The starting design is a 76-residue helical minibinder against the protein component of bacterial ribonuclease P.

Target sequence: MFTKSSRFSFKRALPKNVFHSPSFNLRYEKNEATLKVAVVVSKKVDKRATVRNKVKRQLLEALRNKISNDENLNLVFYIKNNALNRNNLDLEKEIGEAINSLKS

Starting design: NNLSDEEIKEFAALVFYYKIEAEADPDSKEAKRMYKAIKKIAKDNPDGLERVKKEYFSKEPEFQDAIKDLMKKVKQ

Structure prediction before any mutation:
Amino acid sequence: MFTKSSRFSFKRALPKNVFHSPSFNLRYEKNEATLKVAVVVSKKVDKRATVRNKVKRQLLEALRNKISNDENLNLVFYIKNNALNRNNLDLEKEIGEAINSLKS
Amino acid sequence: NNLSDEEIKEFAALVFYYKIEAEADPDSKEAKRMYKAIKKIAKDNPDGLERVKKEYFSKEPEFQDAIKDLMKKVKQ
């Protein structure tokens, strides 16, 4: 589970490296601390905050299974407009592929 | 006119979050605050938005389009 201390706001800086996936773009950079994650879901994806928060939680849970909190990385996931047309299993698979790409 | 790499990174974050906020509510206090900051930075640094577009959003068409619109807006 990602705690509030491992969640990250990039209002001050945006990672430059980008991994493109069908349901999201993942921006990433090294840091000198632990894993920091932000998930950005536009209201264009869904107007309902409950739905957007569900997608955030599903993504964070899948991410927790794929990467250690000890990693020295800032991650920003930007969820694309049609992400809800992809079910939970597709999202989990995409996250696994993205994280494996970073570890290569 | 010569923003440092770190300043461009901060400007890119401002543009990124402005687009997201403005899509939700372009008239919100937060969207208006961010736009005023973007306008000032862009006027003080005429190449700043182009650098952000090229360096941070080169493969993200929806952000490139938003930045082109910003470039037109800040010149008004």
């Amino acid at each position: 589970m990602f705690t509030k201390s491992s969640r990250f706001s990039f209002k001050r800086a945006l990672p430059k490296n980008v991994f493109h996936s069908p349901s999201f773009n993942l921006r990433y950079e090294k840091n000198e601390a632990t894993l920091k994650v932000a998930v950005v879901v536009s209201k264009k994806v869904d107007k309902r905050a409950t739905v957007r928060n569900k997608v955030k939680r599903q993504l964070l849970e899948a991410l927790r299974n794929k990467i250690s909190n000890d990693e020295n990385l800032n991650l920003v996931f930007y969820i694309k407009n049609n992400a809800l047309n992809r079910n939970n299993l597709d999202l989990e698979k995409e996250i696994g592929e993205a994280i494996n790409s970073l570890k290569s | 006119n010569n923003l440092s790499d770190e300043e461009i990174k901060e400007f890119a974050a401002l543009v990124f979050y402005y687009k997201i906020e403005a899509e939700a509510d372009p008239d919100s206090k937060e969207a208006k605050r961010m736009y005023k900051a973007i306008k000032k930075i862009a006027k003080d640094n005429p190449d700043g938005l182009e650098r952000v577009k090229k360096e941070y959003f080169s493969k993200e068409p929806e952000f490139q389009d938003a930045i082109k619109d910003l470039m037109k807006k800040v010149k008004q």

All structures and binding effects described here are computed, and none has been measured.

The binder's first helix lays Phe16 and Ile20 against target Val40 and Tyr78, with Phe16 also reaching target Leu14. On either side, binder Lys9 and Glu23 form salt bridges with target Glu29 and Lys44, respectively. A second stretch, from helix 3 through a loop into helix 4, meets target Leu14, Lys16, His20, Asn25, Arg27 and Tyr78. Each step modifies the baseline, meaning the best design so far.

## Step 1: E10Q, Y17R, A37E

In helix 1, Glu10 rests against target Arg12, and Tyr17 against target Phe10 and Lys11. Ala37 in helix 2 has no steady contact. The variant is far inferior by the score and cannot be placed reliably on the target, so it is dropped. Putting arginine in place of an aromatic ring beside a positively charged loop may be responsible.

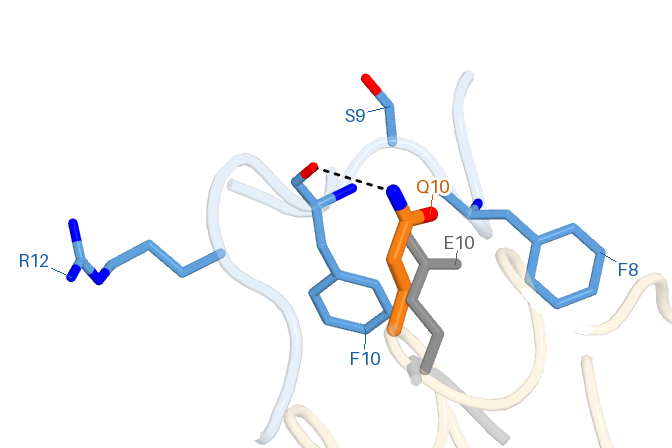
E10Q with target Phe8, Phe10 and Arg12, showing the old side chain in gray, the new one in orange and target residues in blue. Each close-up shows one of several predicted models, with close polar atoms joined by dashes; the text follows the consensus of the predictions, so the two can differ.

## Step 2: K9Y, E23L, F63L

Binder Lys9 pairs with target Glu29, while binder Glu23 engages target Ser42 and Lys44. Phe63 in helix 4 leans on target Tyr78. Predicted affinity is much lower, and the baseline stays. No dependable binding arrangement emerges, plausibly because helix 1 loses both its salt bridges at once.

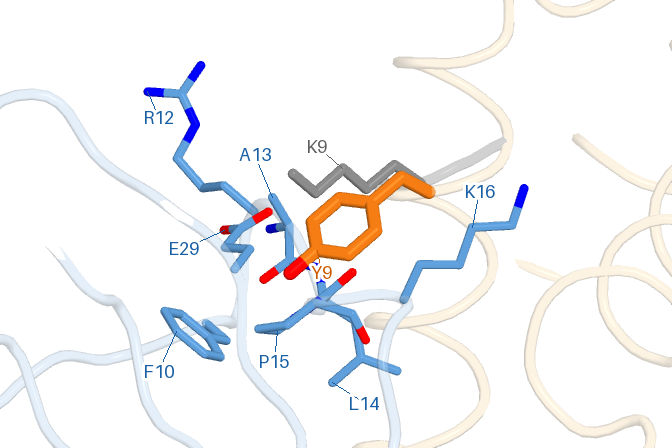
K9Y overlaid on the earlier pose, with target Ala13, Leu14 and Glu29.

## Step 3: E10Q, E23M

Binder Glu10 touches target Arg12, and binder Glu23 hydrogen-bonds to target Ser42 and pairs with target Lys44. This variant is predicted to bind far more weakly and is discarded. Its position is uncertain, but removing two negative charges probably reduces attraction to these basic residues.

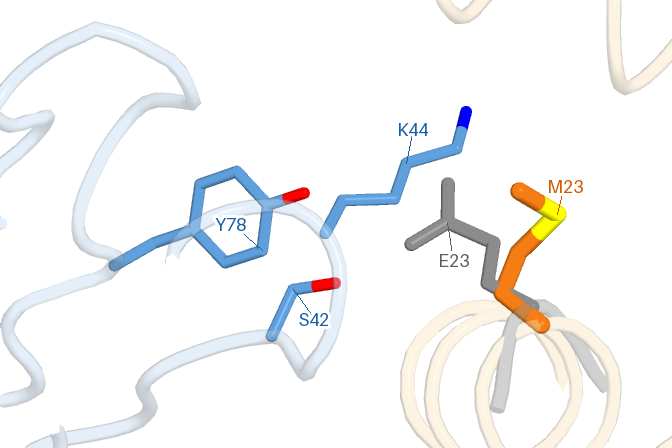
E23M overlaid on the earlier pose, with target Ser42, Lys44 and Tyr78.

## Step 4: A24E, Y56D, K59R

Ala24 in helix 1 touches target Lys43. Tyr56 in helix 3 lies against target Leu14 and Lys16, and the binder's loop residue Lys59 grazes target His20. The modelled interaction gets much weaker, leaving the baseline unchanged. There is no trustworthy pose to inspect, though a short, charged aspartate seems a poor replacement for a ring covering leucine.

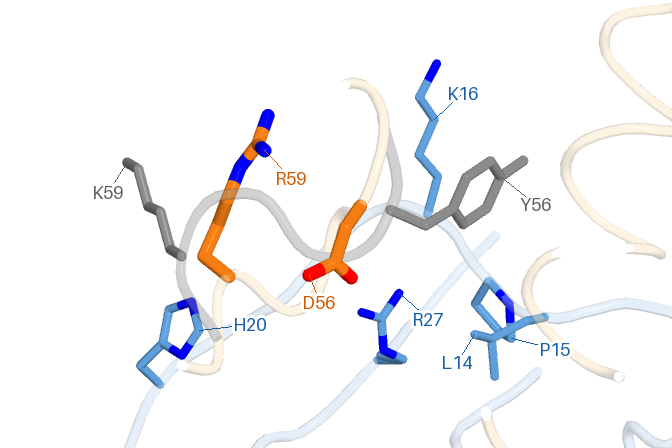
Y56D and K59R overlaid on the earlier pose, with target Leu14, Lys16, His20 and Arg27.

## Step 5: E10R, I20Y, E60D

Binder Glu10 meets target Arg12, and binder Ile20 sits on target Val40 and Tyr78. Glu60, in the binder's loop, engages target His20, Asn25 and Arg27. These substitutions are expected to reduce affinity greatly and are not kept. The binding geometry is unresolved. Repulsion between arginines and crowding by the larger tyrosine are both possible causes.

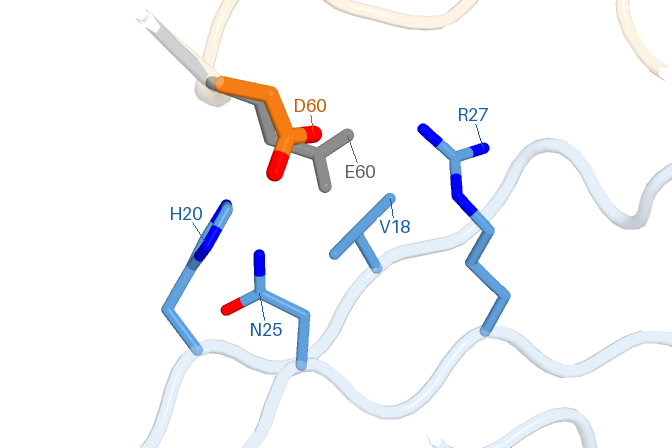
E60D overlaid on the earlier pose, with target His20, Asn25 and Arg27.

## Step 6: E10Q, A24D, E60D

Binder Glu10 and Ala24 touch target Arg12 and Lys43, respectively. Binder Glu60 contacts target His20, hydrogen-bonds to Asn25 and forms a salt bridge with Arg27. Predicted affinity is higher, and all three substitutions enter the baseline.

The binder shifts, bringing its Gln10 against target Phe2. Its Asp24 still touches target Lys43, while its Asp60 keeps only the bond to target Asn25. Some packing on target Ala13 and Leu14 is lost. A negative charge near the target's lysines may help, although no substitution is tested alone. E10Q and E60D, both seen in discarded variants, are evidently tolerated in this combination.

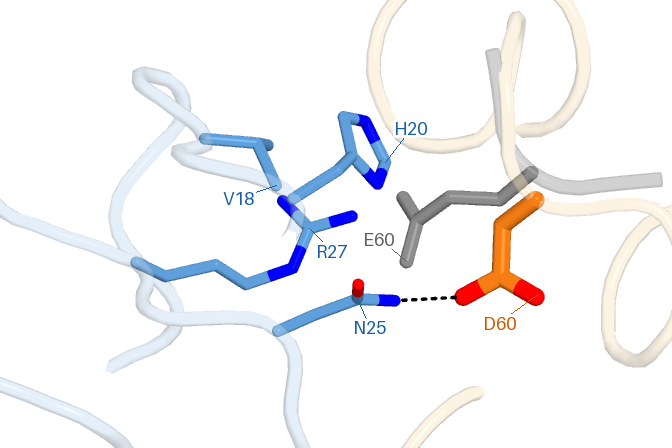
E60D with target His20, Asn25 and Arg27.

## Step 7: Q10E, Y17F, D24A

Along helix 1, Gln10 touches target Phe2, Tyr17 meets target Phe10 and Arg12, and Asp24 meets target Lys43. By the score, the variant is far inferior, and it is set aside without a reliable pose. The cost could come from reversing two of the previous substitutions, from removing the tyrosine hydroxyl, or from both.

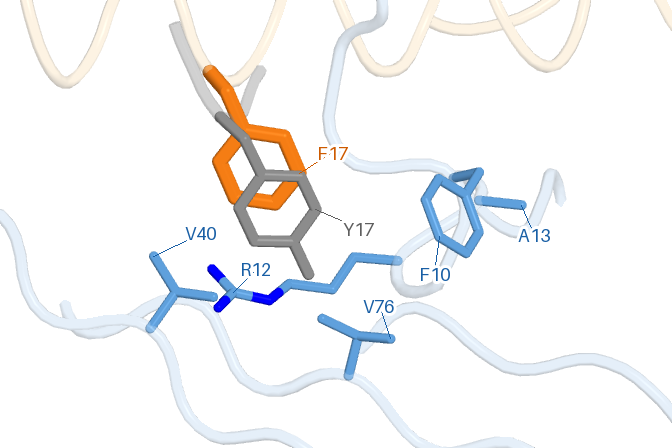
Y17F with target Phe10, Arg12 and Ala13.

## Step 8: A13I, F16M

Binder Ala13 now faces target Phe10, and binder Phe16 covers target Leu14, Val40 and Tyr78. Binding is predicted to be much weaker, so the baseline holds. The complex cannot be modelled with confidence. Both replacements are hydrophobic, which suggests that shape matters here: isoleucine may be too bulky, or methionine may not substitute for a flat ring.

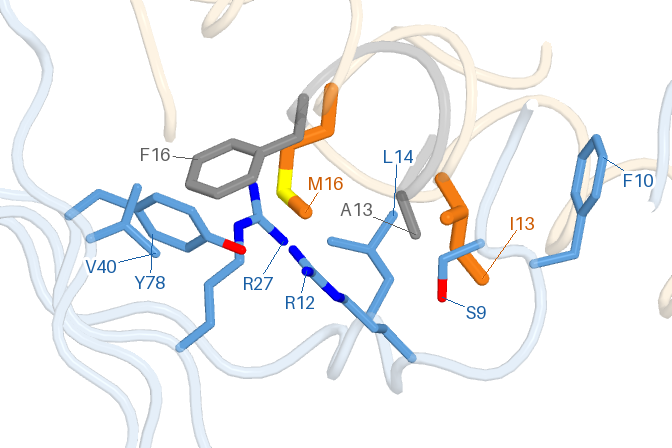
F16M and A13I with target Phe10, Leu14, Val40 and Tyr78.

## Step 9: A13V, K40M, F63L

Binder Ala13 and Phe63 rest on target Phe10 and Tyr78, respectively, and Lys40 in helix 2 brushes target Ser5. Predicted affinity falls sharply, and nothing is carried forward. No clear placement is found. The result echoes the enlargement of binder Ala13 in step 8 and F63L in step 2, making both suspects.

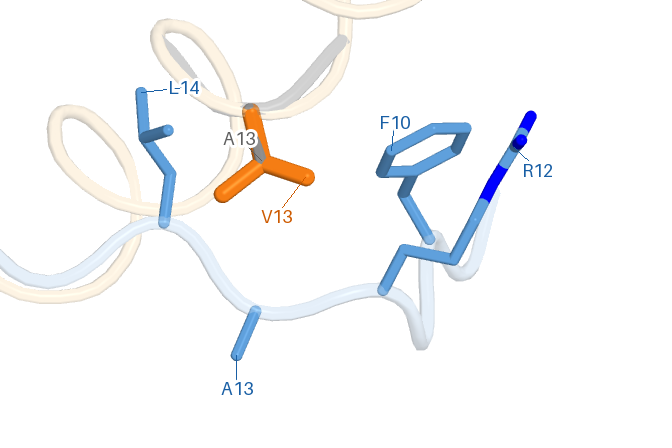
A13V overlaid on the earlier pose, with target Phe10, Ala13 and Leu14.

## Step 10: E6Q, F16Y

In helix 1, Glu6 has no lasting contact, while Phe16 sits among target Leu14, Val40 and Tyr78. The modelled interaction gets far weaker, and the variant is dropped. Binder Gln6 remains free, and binder Tyr16 loses target Val40. The pose shifts, breaking contacts with target Lys16, His20 and Asn25. The added hydroxyl probably fits poorly in this largely nonpolar patch.

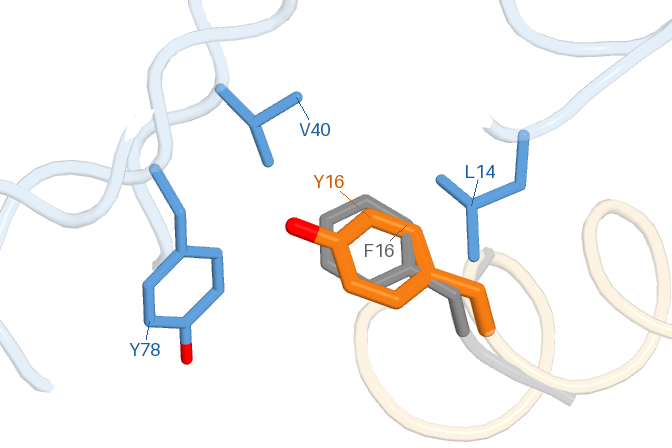
F16Y with target Leu14, Val40 and Tyr78.

## Step 11: E6D, K59L

Binder Glu6 has no steady partner, and binder Lys59 lies against target His20. The pair is expected to reduce affinity and is not adopted. Binder Asp6 stays unengaged, Leu59 still meets the histidine, and Lys9 gains contacts with target Ala13 and Leu14. The contacts do not explain the decline.

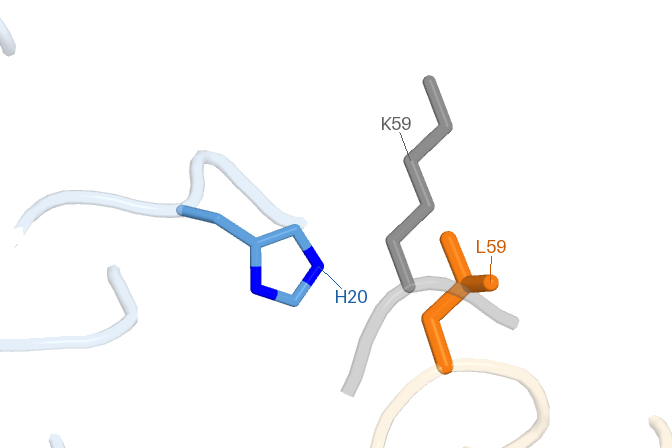
K59L with target His20.

## Step 12: F11Y, L14F, F57Y

In helix 1, Phe11 touches target Phe2, and the binder's own Leu14 touches target Phe8 and Phe10. Phe57 in the binder's loop meets target Leu14 and Arg27. Predicted affinity is lower, so the baseline stands. Binder Tyr11 loses its contact, Phe14 only skims target Lys11, and Tyr57 barely reaches its former partners. Looser packing at these sites may outweigh the contacts gained by binder Lys9 and Ala13.

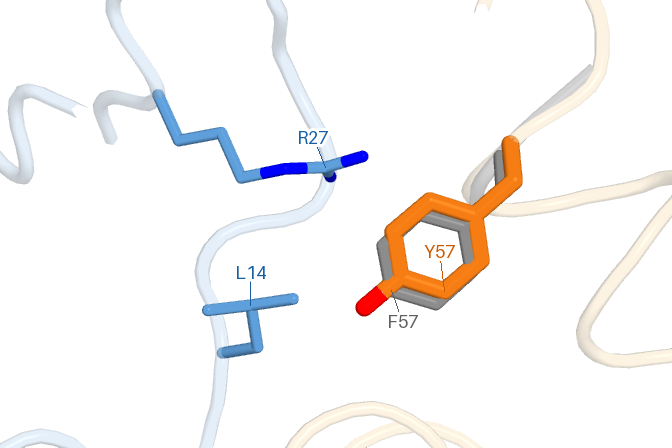
F57Y with target Leu14 and Arg27.

## Step 13: E23Q, D60Q, E62W

Binder Glu23 engages target Ser42 and Lys44, and binder Asp60 bonds to target Asn25. Glu62 in helix 4 hydrogen-bonds to target Tyr78 and Asn81. The variant is predicted to bind much more weakly and is rejected. Binder Gln23 retains its partners but loses the salt bridge, Gln60 turns to target His20 and Arg27, and Trp62 finds no steady contact. Removing three acidic groups likely costs both charge attraction and well-placed hydrogen bonds.

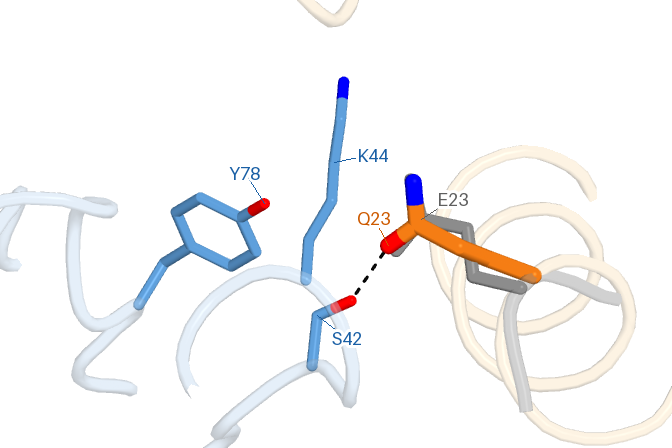
E23Q with target Ser42, Lys44 and Tyr78.

## Step 14: E7K, F11Y, K19Q

In helix 1, Glu7 touches target Met1, Phe11 touches target Phe2, and Lys19 just reaches target Tyr78. The result is far inferior by the score and is not retained. None of the new residues holds a contact. The binder shifts, gaining packing on target Ala13 and Leu14 but losing interactions with Lys43, Lys44 and Tyr78. F11Y again accompanies loss of the Phe2 contact, suggesting that a hydroxyl is unwelcome there.

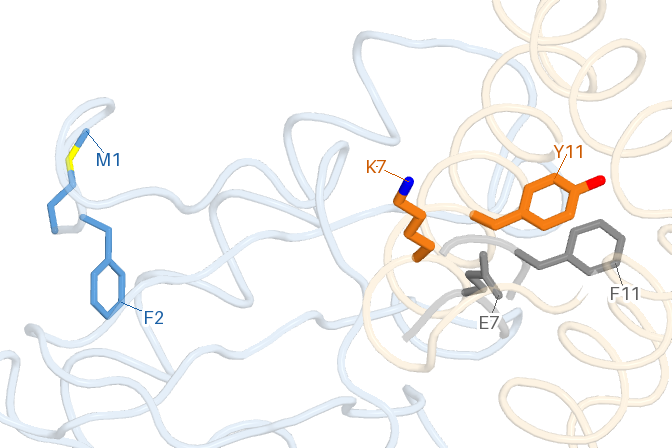
E7K and F11Y with target Met1 and Phe2.

## Step 15: K9Y, E62A

Binder Lys9 forms a salt bridge with target Glu29, and binder Glu62 bonds to target Tyr78 and Asn81. A large reduction in affinity is expected, and the baseline remains. The variant has no well-defined pose. Tyrosine cannot supply the charge, nor alanine the side-chain hydrogen bonds, so two polar anchors are probably lost.

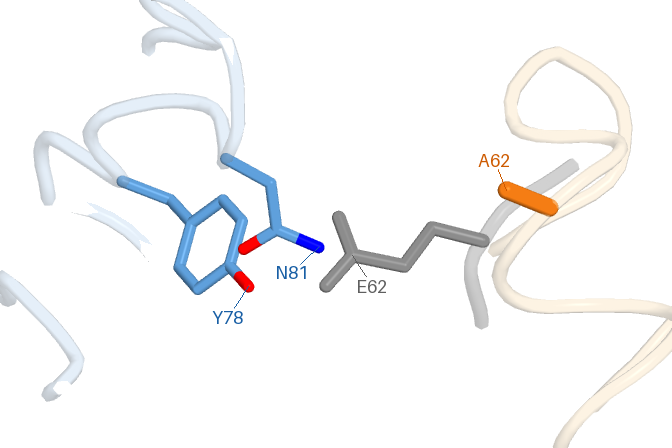
E62A overlaid on the earlier pose, with target Tyr78 and Asn81.

## Step 16: Y56W, F57Y

Binder Tyr56 rests on target Lys16 and makes a backbone hydrogen bond to target Arg27. Its neighbour Phe57 contacts target Leu14 and Arg27. This variant is predicted to bind more tightly and becomes the baseline.

Binder Trp56 keeps the backbone bond and spreads across target Leu14, Pro15 and Lys16. Binder Tyr57 makes only glancing contact, and binder Glu55 loses its salt bridge to target Lys16. The broader indole ring is the likelier source of the gain, though the two substitutions are not separated.

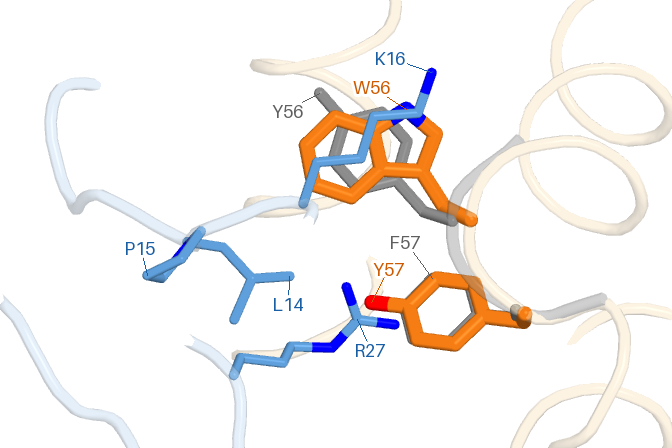
Y56W and F57Y with target Leu14, Pro15, Lys16 and Arg27.

## Step 17: R33E, W56Q

Arg33 in helix 2 has no steady contact, while binder Trp56 covers target Leu14, Pro15 and Lys16. The modelled interaction gets much weaker, and neither substitution is kept. The binder adopts a different pose, in which its Glu33 pairs with target Arg7 and contacts Phe10 and Lys11, while its Gln56 is disengaged. These new contacts apparently cannot make up for the lost aromatic packing.

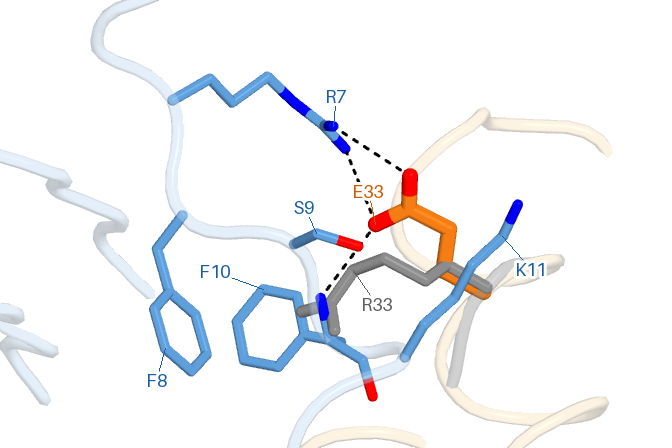
R33E with target Arg7, Phe10 and Lys11, with the old binder overlaid on the new pose.

## The resulting design

The best design comes from step 16 and carries E10Q, A24D, Y56W, F57Y and E60D. It is far superior to the start by the score, and its interface is predicted with confidence.

Final design: NNLSDEEIKQFAALVFYYKIEAEDDPDSKEAKRMYKAIKKIAKDNPDGLERVKKEWYSKDPEFQDAIKDLMKKVKQ

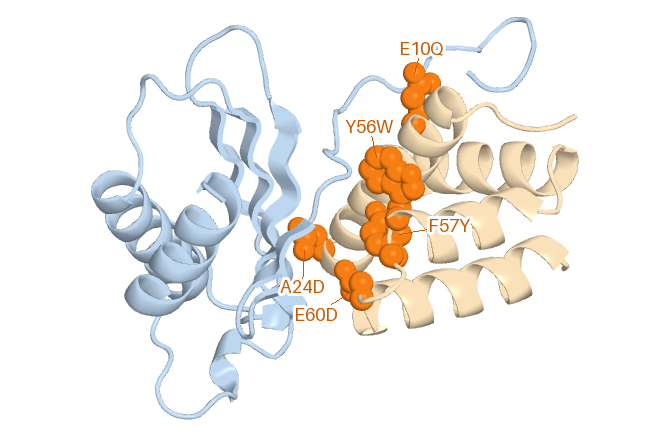
The whole final complex, with the target in pale blue, the binder in pale orange and side chains that differ from the start as orange spheres.

## What this target wants

The predictions favor a closely fitted hydrophobic centre. Binder Phe16 and Ile20 cover target Val40 and Tyr78, with binder Phe63 also on that tyrosine. Binder Ala13, Leu14 and Tyr17 meet target Phe10, and Tyr17 hydrogen-bonds to the backbone of target Ala13. Binder Phe11 meets target Phe2, and a large aromatic at binder position 56 spans target Leu14 to Lys16.

Around this centre, they favor mostly acidic partners: binder Glu23 and Asp24 beside target Ser42 to Lys44, Asp60 at target Asn25, and Glu62 at target Tyr78 and Asn81. Binder Lys9 supplies a positive charge for target Glu29.

Because substitutions always come in groups, the preference at any one position is an inference. With that limit, the predictions argue against removing these charges, enlarging binder positions 13 or 20, adding hydroxyls to binder Phe11 or Phe16, and giving up the binder's aromatic rings at 16, 17, 56 or 63.